The target was the Rap1a immunity protein domain-containing protein of Agrobacterium vitis.

Target sequence: MRLFFFVVLTALTGTPASALTSAELLQSDQNYARGYLWGALNSYLLLVSPEANGDNEKARASRLKCLQNAKINDRIFHQAVIGYINLNPRALTEDAVGPMIRTLIEICER

Starting nanobody, numbered sequentially along the chain: QVQLVESGGGLVQAEGSLRLSCLVSGDVSLDGYLGWYRQAPGKQREFVARILPADIIVYADSVRGRFTISKDNSKKTLYLQMGSLQPEDTAVYYCRLRSRGVYWGQGTQVTVSS

Computed backbone of the complex, before any changes:
């Protein structure tokens, strides 16, 4: 008599994925954190918003130029975000994308 | 108490050079955001150069290639080496430190004559 075990796969749906917090970013593998931040930055820079038509696009183009002039790469940007979080401890409980955006602003503030 | 004191300003002819220093005193390290700003008469204070954590250096477009920002952690001093100076560089130059607080120096006058 063969006993067959049927594995029932149930997908948990309906809960949104949690964003990575700054605290979780600091405790994660450095290569993972670097890729996460670089991906988030590039997605943010590629975002096209129809509000005010052109204001976000002008700001994005200016920040792209700023990052190119400062020779920012994924390793340098990762270290800059870590530095921001270390100087702003209230950032630890925020989603890491917030401190990432503020780091971009600190690099490119005119 | 944290204090920032600029020095090295003065009168210089066009195409000349100056080196500004900013001595940081008090219980603070130079691992925060360090920068130079300037304000010409009748204008808003404007960004010149900045050092961020991870030693990222950023320059305003108008000074890139002519000015060099640096720091010496052992002397707690921020520097701005200014070369190829032009009359448009005439301003009061301020150093700024942002760590857990924001601190400004009182400024040093740079005057570039033609």
């Amino acid at each position: 008599m063969r006993l067959f075990f049927f594995v029932v796969l149930t997908a948990l749906t309906g809960t949104p994925a949690s964003a990575l917090t700054s605290a979780e970013l600091l405790q994660s593998d450095q290569n993972y954190a670097r890729g996460y931040l670089w991906g988030a930055l590039n997605s943010y820079l590629l975002l096209v918003s129809p509000e005010a038509n052109g204001d976000n696009e002008k700001a994005r183009a200016s920040r792209l130029k700023c990052l190119q002039n400062a020779k920012i790469n994924d390793r340098i940007f990762h270290q800059a975000v870590i530095g921001y979080i270390n100087l702003n401890p209230r950032a630890l409980t925020e989603d890491a994308v917030g401190p990432m955006i503020r780091t971009l602003i600190e690099i490119c503030e005119r | 108490q944290v204090q920032l004191v600029e020095s090295g300003g003065g009168l210089v002819q066009a195409e000349g050079s100056l080196r500004l220093s900013c001595l940081v005193s008090g219980d603070v390290s130079l691992d925060g955001y360090l920068g130079w700003y300037r304000q010409a008469p009748g204008k808003q204070r404007e960004f010149v150069a900045r050092i961020l954590p991870a030693d990222i250096i950023v320059y305003a477009d108008s000074v890139r290639g002519r000015f060099t920002i640096s720091k010496d952690n052992s002397k707690k001093t921020l520097y701005l080496q200014m070369g190829s100076l032009q009359p448009e560089d005439t301003a009061v130059y301020y150093c700024r430190l942002r760590s857990r607080g924001v601190y400004w120096g009182q400024g040093t006058q740079v005057t570039v004559s033609s």

All structures and effects on binding were computed rather than measured.

The first step was p.Pro53Ala, at a CDR2 proline that lay against Gly83 in a target helix. The substitution appeared to hurt predicted binding severely and was dropped. No reliable complex was obtained. Proline may both stiffen the loop and fill the space over a glycine, which has no side chain.

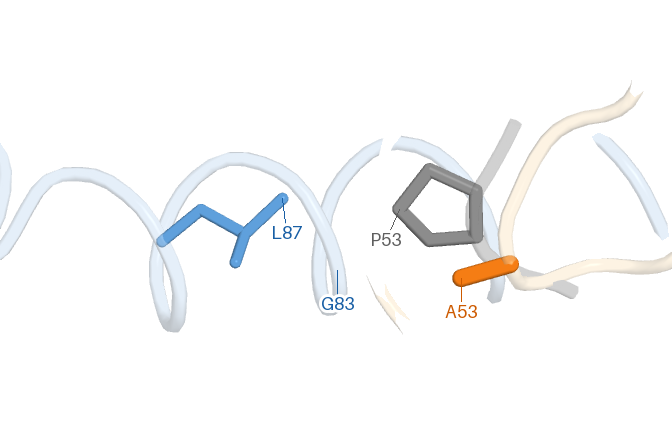
Binder substitution p.Pro53Ala near target Gly83 and Leu87, with the old side chain gray, the new one orange and target residues blue. In every panel, a dashed line is a polar contact in that particular model; only those that persist from model to model count as bonds in the text.

Next, p.Leu52Ile altered a CDR2 leucine that rested on target Glu106 and Ile107. This was judged neutral for predicted binding, and leucine was retained. Ile52 touched only Ile107, while binder Ile56 lost target Ile72 and framework residues Asp61 and Arg64 gained hydrogen bonds to target Asn69. Similar size and hydrophobicity probably made the isomers interchangeable.

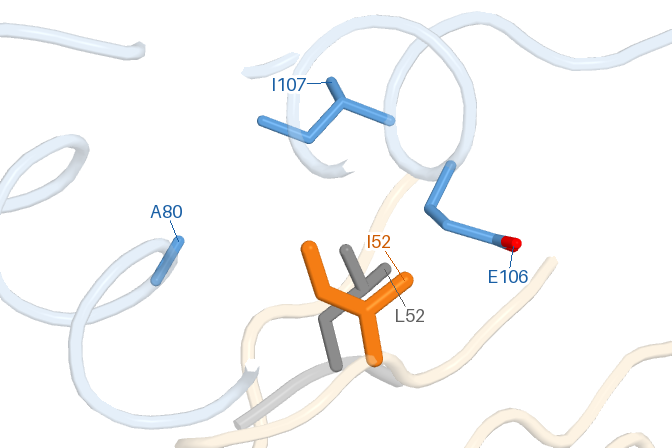
Substitution p.Leu52Ile with target Ala80, Glu106 and Ile107.

The same leucine, against target Glu106 and Ile107, was then changed by p.Leu52Asn. Bearing this substitution, the binder was predicted to bind far less strongly, and it was discarded. It could not be placed with confidence. A polar amide was presumably a poor partner for the hydrocarbon side chain of Ile107.

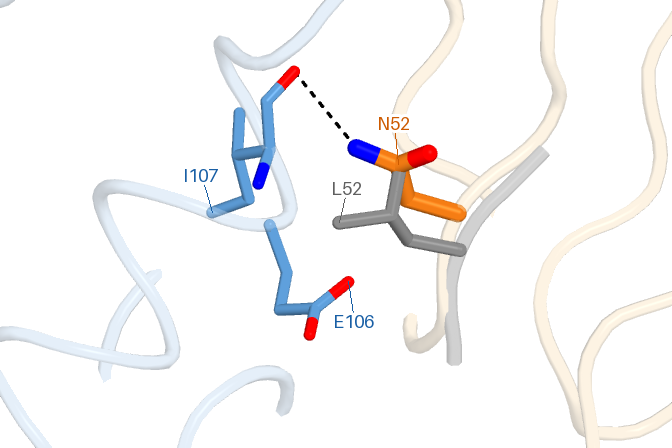
Substitution p.Leu52Asn with target Glu106 and Ile107.

The following step was p.Tyr33Ile/p.Arg50Leu/p.Ile56Met. In CDR1, Tyr33 had lain against target Leu87 and Glu106. In CDR2, Arg50 had hydrogen-bonded to the backbone of target Glu106 and Glu109 and formed a salt bridge with Glu109, while Ile56 had contacted target Ile72 and Ile76. The variant was a far worse predicted binder than the working design and was rejected. Its placement was uncertain. Leucine could not reproduce the polar bonds of arginine, but this step did not separate the three effects.

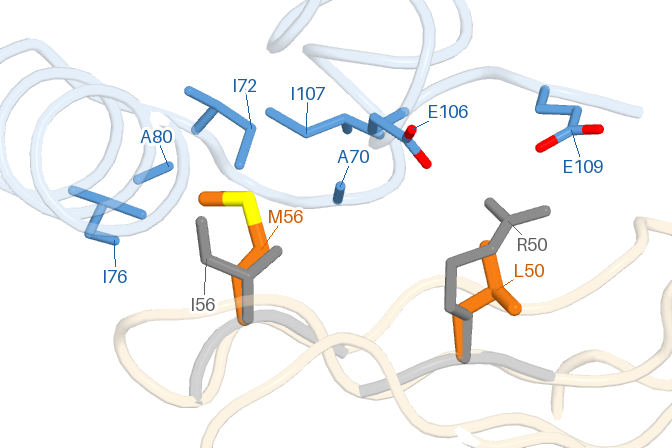
Substitutions p.Arg50Leu and p.Ile56Met, overlaid on the earlier pose, near target Ile72, Ile76, Glu106, Ile107 and Glu109.

The combination p.Asp31Glu/p.Arg50Lys/p.Leu52Tyr changed a CDR1 aspartate that grazed target Leu87, the arginine bonded to target Glu106 and Glu109, and the leucine on target Glu106 and Ile107. According to the model, it greatly decreased binding, and it was not kept. No dependable pose emerged. Tyrosine may have crowded position 52, although no single substitution could be blamed.

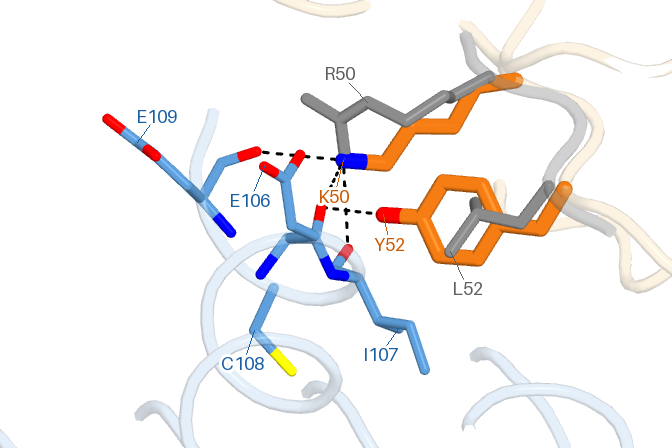
Substitutions p.Arg50Lys and p.Leu52Tyr with target Glu106, Ile107 and Glu109.

Tested alone, p.Ile56Met replaced the side chain touching target Ile72 and Ile76. Its effect was to reduce predicted binding sharply, so isoleucine stayed. The binding mode became uncertain. This hydrophobic patch seemingly suited a compact, branched side chain better than a long, flexible one.

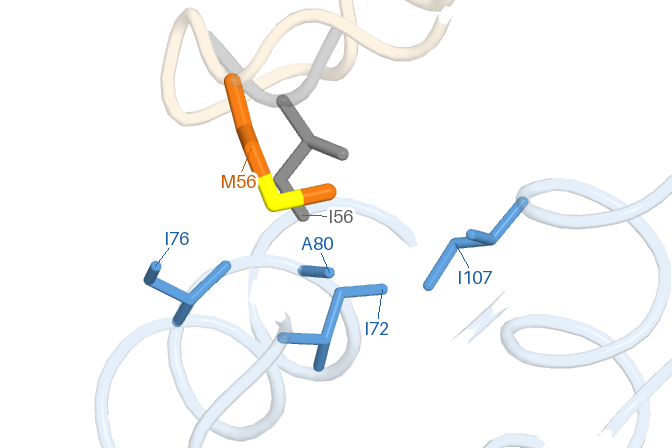
Substitution p.Ile56Met with target Ile72, Ile76, Ala80 and Ile107.

In CDR3, p.Arg98Ile replaced an arginine that formed a salt bridge with target Glu106. The change appeared to harm predicted binding badly and was dropped. No credible complex was modelled, plausibly because isoleucine offered the glutamate neither charge nor hydrogen bonds.

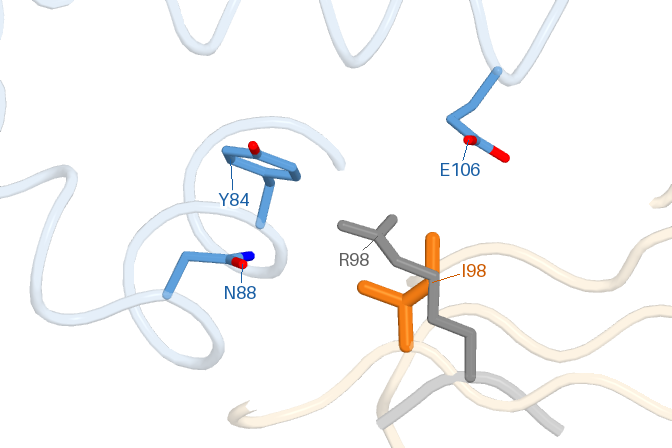
Substitution p.Arg98Ile with target Tyr84, Asn88 and Glu106.

The next step was p.Leu34Ile/p.Leu52Ile/p.Ser99Tyr. Leu34 in CDR1 had no consistent target contact, Leu52 lay on target Glu106 and Ile107, and Ser99 in CDR3 only brushed target Leu87. The set was judged a gain for predicted binding and became the working design. Ile34 still made no stable contact, Ile52 kept both partners, Tyr99 settled against Leu87, and binder Ala54 additionally reached target Ala80. Aromatic cover for Leu87 was a plausible explanation, since p.Leu52Ile alone had been neutral, but neither of the other substitutions was isolated.

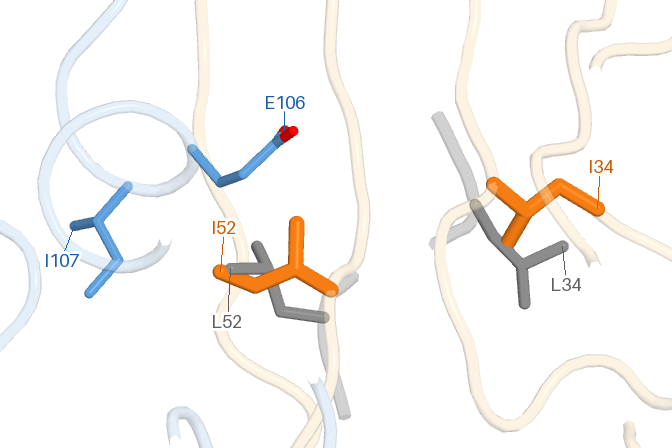
Substitutions p.Leu34Ile and p.Leu52Ile with target Glu106 and Ile107.

On this background, p.Tyr33Ile removed the ring lying against target Leu87 and Glu106. The resulting binder was expected to bind much less strongly and was rejected. It had no trustworthy pose, suggesting that hydrophobicity alone could not replace the reach and flat face of tyrosine.

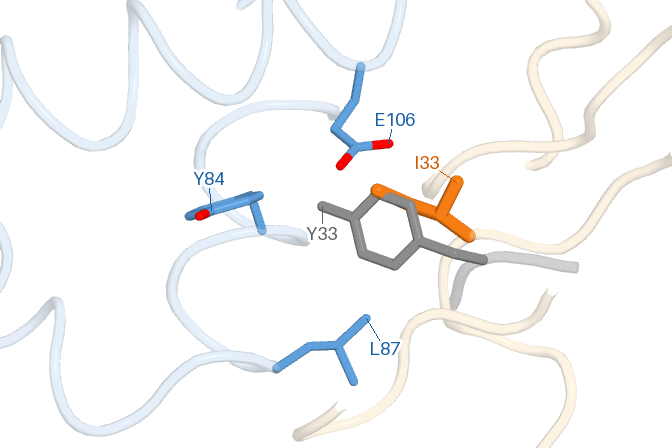
Substitution p.Tyr33Ile with target Tyr84, Leu87 and Glu106.

The step p.Pro53Ile/p.Ala54Leu/p.Arg100Tyr changed the proline over target Gly83, the CDR2 alanine against target Gln79 and Ala80, and a CDR3 arginine that skimmed target Asn86, Leu87 and Pro89. This variant was a much poorer predicted binder than the working design and was set aside. It could not be positioned reliably. Larger side chains at 53 and 54 may not have fitted against the helix, though individual effects were unresolved.

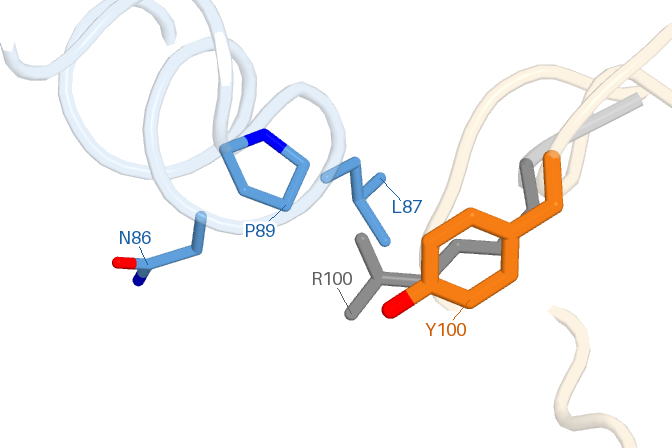
Substitution p.Arg100Tyr, overlaid on the earlier pose, with target Asn86, Leu87 and Pro89.

With p.Tyr33Val, the tyrosine spanning target Leu87 and Glu106 was shortened. In the model this decreased binding, and it was not adopted. Val33 reached only Glu106 and the pose shifted. Binder Asp31 met Leu87 and Arg50 gained contacts with the target's Ile107 backbone and Glu109, but Ala54 lost target Ala80 and Ile56 lost target Ile72 and Ile107. Losing the ring probably unseated CDR2, although the contacts did not explain why valine cost less than isoleucine.

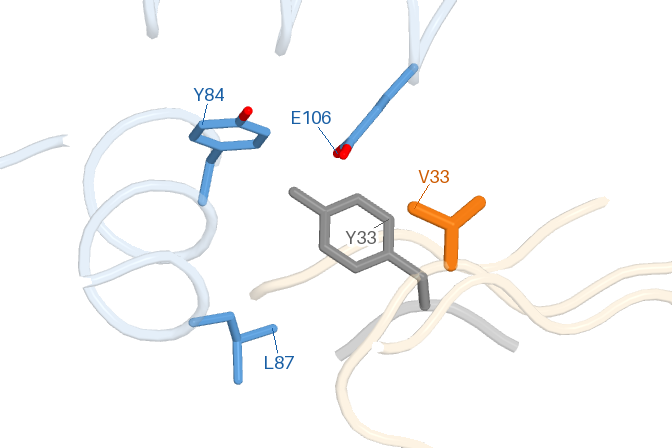
Substitution p.Tyr33Val with target Tyr84, Leu87 and Glu106.

Next came p.Arg50Lys/p.Tyr99Phe/p.Arg100Lys. Arg50 had bonded to the backbone of target Glu106 and Glu109, Tyr99 had covered target Leu87, and Arg100 had lightly touched target Asn86, Leu87 and Pro89. The net effect was to leave predicted binding about as it was, and the working design stood. Lys50 formed a backbone hydrogen bond and a salt bridge with Glu106, Phe99 stayed on Leu87, Lys100 had no persistent contact, and binder Arg64 touched target Asn69. Preserving the charge at 50 and the ring at 99 apparently sufficed.

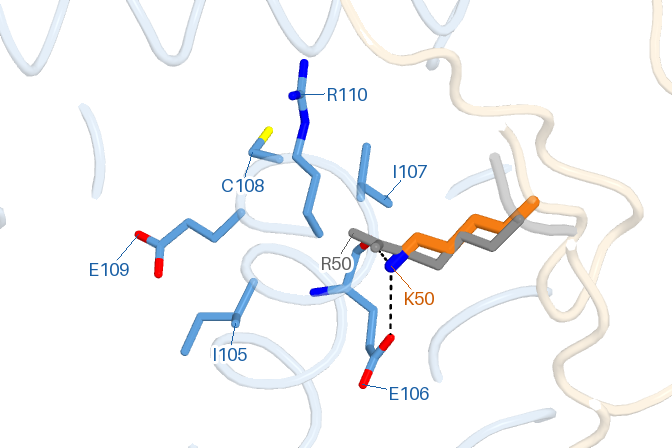
Substitution p.Arg50Lys with target residues Ile105 through Arg110.

The substitution p.Arg100Trp replaced the arginine at the fringe of target Asn86, Leu87 and Pro89. It appeared to hurt predicted binding and was dropped. Trp100 leaned on Pro89, and binder Arg50 gained packing and a salt bridge with target Glu109. These added contacts did not explain the loss; this edge may prefer a flexible, charged side chain.

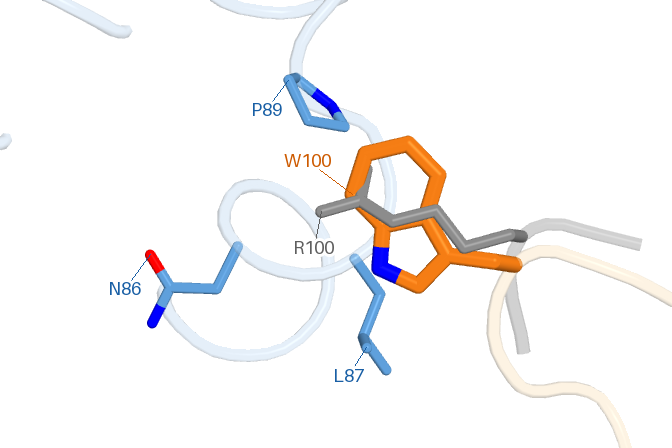
Substitution p.Arg100Trp with target Asn86, Leu87 and Pro89.

In p.Arg50Trp/p.Ile56Lys/p.Tyr99Trp, the residues replaced were the arginine bonded to the target's Glu106 and Glu109 backbone, the isoleucine on target Ile72, Ile76 and Ile107, and the tyrosine on target Leu87. The set was judged a large loss for predicted binding and was rejected. The binder adopted a different pose, with Trp50 on Ile72, Ile76, Ala80 and Ile107, and neither Lys56 nor Trp99 in steady contact. Tryptophan may have taken over a hydrophobic patch ill-suited to lysine, at the expense of the original arrangement.

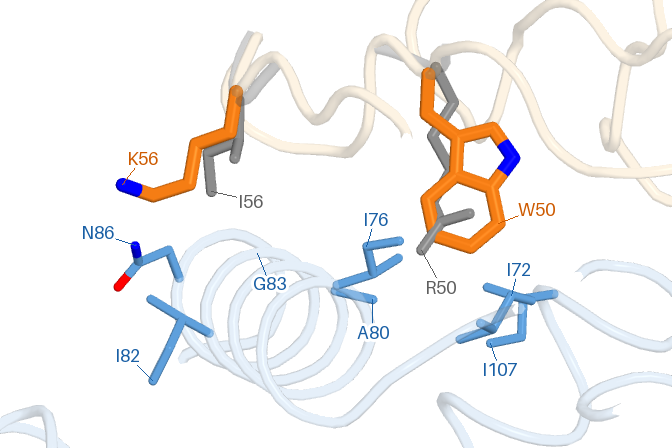
Substitutions p.Arg50Trp and p.Ile56Lys, with the old binder overlaid on the new pose, near target Ile72, Ile76, Ala80 and Ile107.

Another step, p.Tyr33Ser, exchanged the ring against target Leu87 and Glu106 for a small polar group. With it, the binder was predicted to bind less strongly, and tyrosine was retained. Ser33 hydrogen-bonded to Glu106, binder Asp31 touched Leu87, and binder Arg96 and Arg98 formed salt bridges with target Glu109, while Ile56 lost target Ile107. The new polar bonds apparently did not compensate for the aromatic packing.

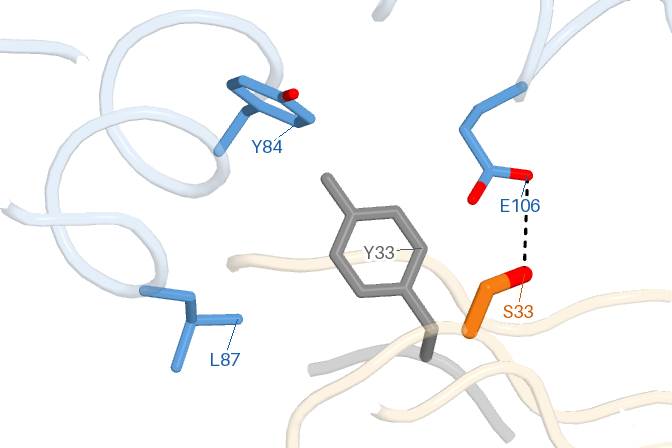
Substitution p.Tyr33Ser with target Tyr84, Leu87 and Glu106.

The substitution p.Val102Asp affected a CDR3 valine with no consistent target contact. The variant was a better predicted binder than the working design and replaced it. Asp102 also made no steady contact, so its own interactions with the target did not explain the gain. An indirect effect on CDR3 conformation was possible.

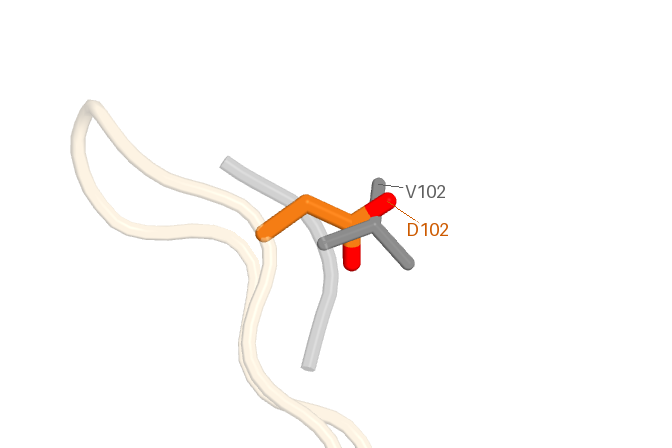
Substitution p.Val102Asp, with no target residue near enough to be drawn.

The step p.Tyr33Asp/p.Arg50Pro/p.Val58Tyr changed the tyrosine on target Leu87 and Glu106, the arginine that now packed and paired with Glu106 while bonding to the Glu106 and Glu109 backbone, and a CDR2 valine against target Ile107. According to the model, binding decreased greatly, and the set was discarded. No confident placement was found. Aspartate might have repelled Glu106, proline could not supply the hydrogen bonds of arginine, and tyrosine might have crowded Ile107, but these effects were not separated.

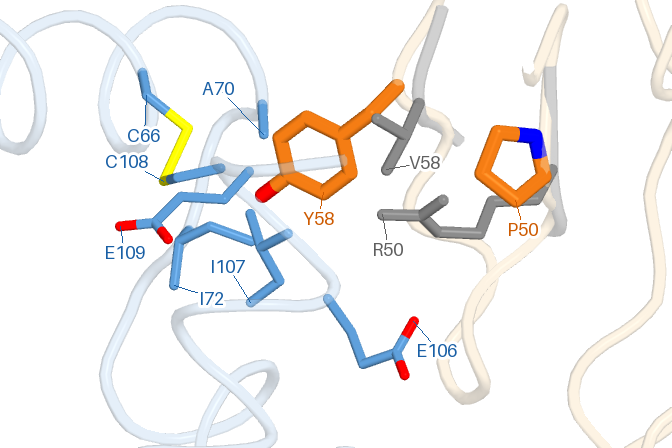
Substitutions p.Arg50Pro and p.Val58Tyr, overlaid on the earlier pose, near target Ile72, Glu106, Ile107 and Glu109.

The best design overall carried p.Leu34Ile/p.Leu52Ile/p.Ser99Tyr/p.Val102Asp. It had a confidently modelled interface and was predicted to bind far better than the starting nanobody.

Final sequence: QVQLVESGGGLVQAEGSLRLSCLVSGDVSLDGYIGWYRQAPGKQREFVARIIPADIIVYADSVRGRFTISKDNSKKTLYLQMGSLQPEDTAVYYCRLRYRGDYWGQGTQVTVSS

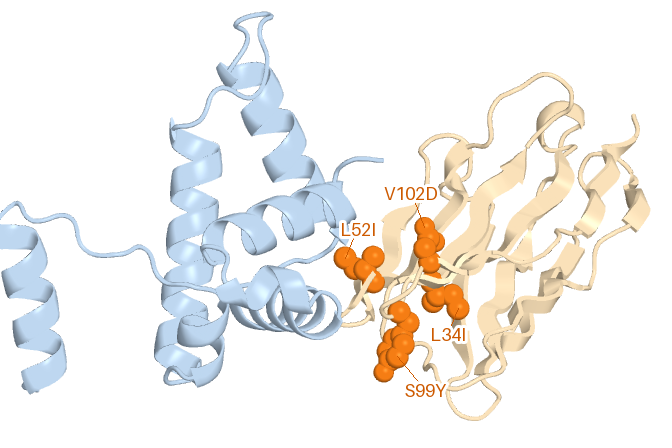
The final complex, with the target pale blue, the binder pale orange and side chains differing from the start as orange spheres.

The predictions favored a binder that surrounded target Glu106 with positive charge and covered the neighboring hydrophobic surface. Arg98 and Arg50 supplied the charge, with lysine tolerated at 50 in one combination. Target Leu87 was best served by Tyr33 and by tyrosine or phenylalanine at 99. The target patch of Ile72, Ile76 and Ile107 suited branched aliphatic residues: leucine or isoleucine at 52, Ile56 and Val58. Compact Pro53 and Ala54 fitted the helix at target Gln79, Ala80 and Gly83. At the edges, binder Arg100 bonded to the backbone of target Asn86, and framework Phe47 and Asp61 engaged target Arg110, although binder Arg64 placed a like charge nearby. Away from the interface, aspartate was preferred to valine at 102.

The predictions disfavored losing the ring at 33, the proline at 53 or the charge at 98, and introducing asparagine at 52, methionine at 56 or tryptophan at 100. Uncharged residues at 50 also fared poorly, though they were tested only alongside other substitutions.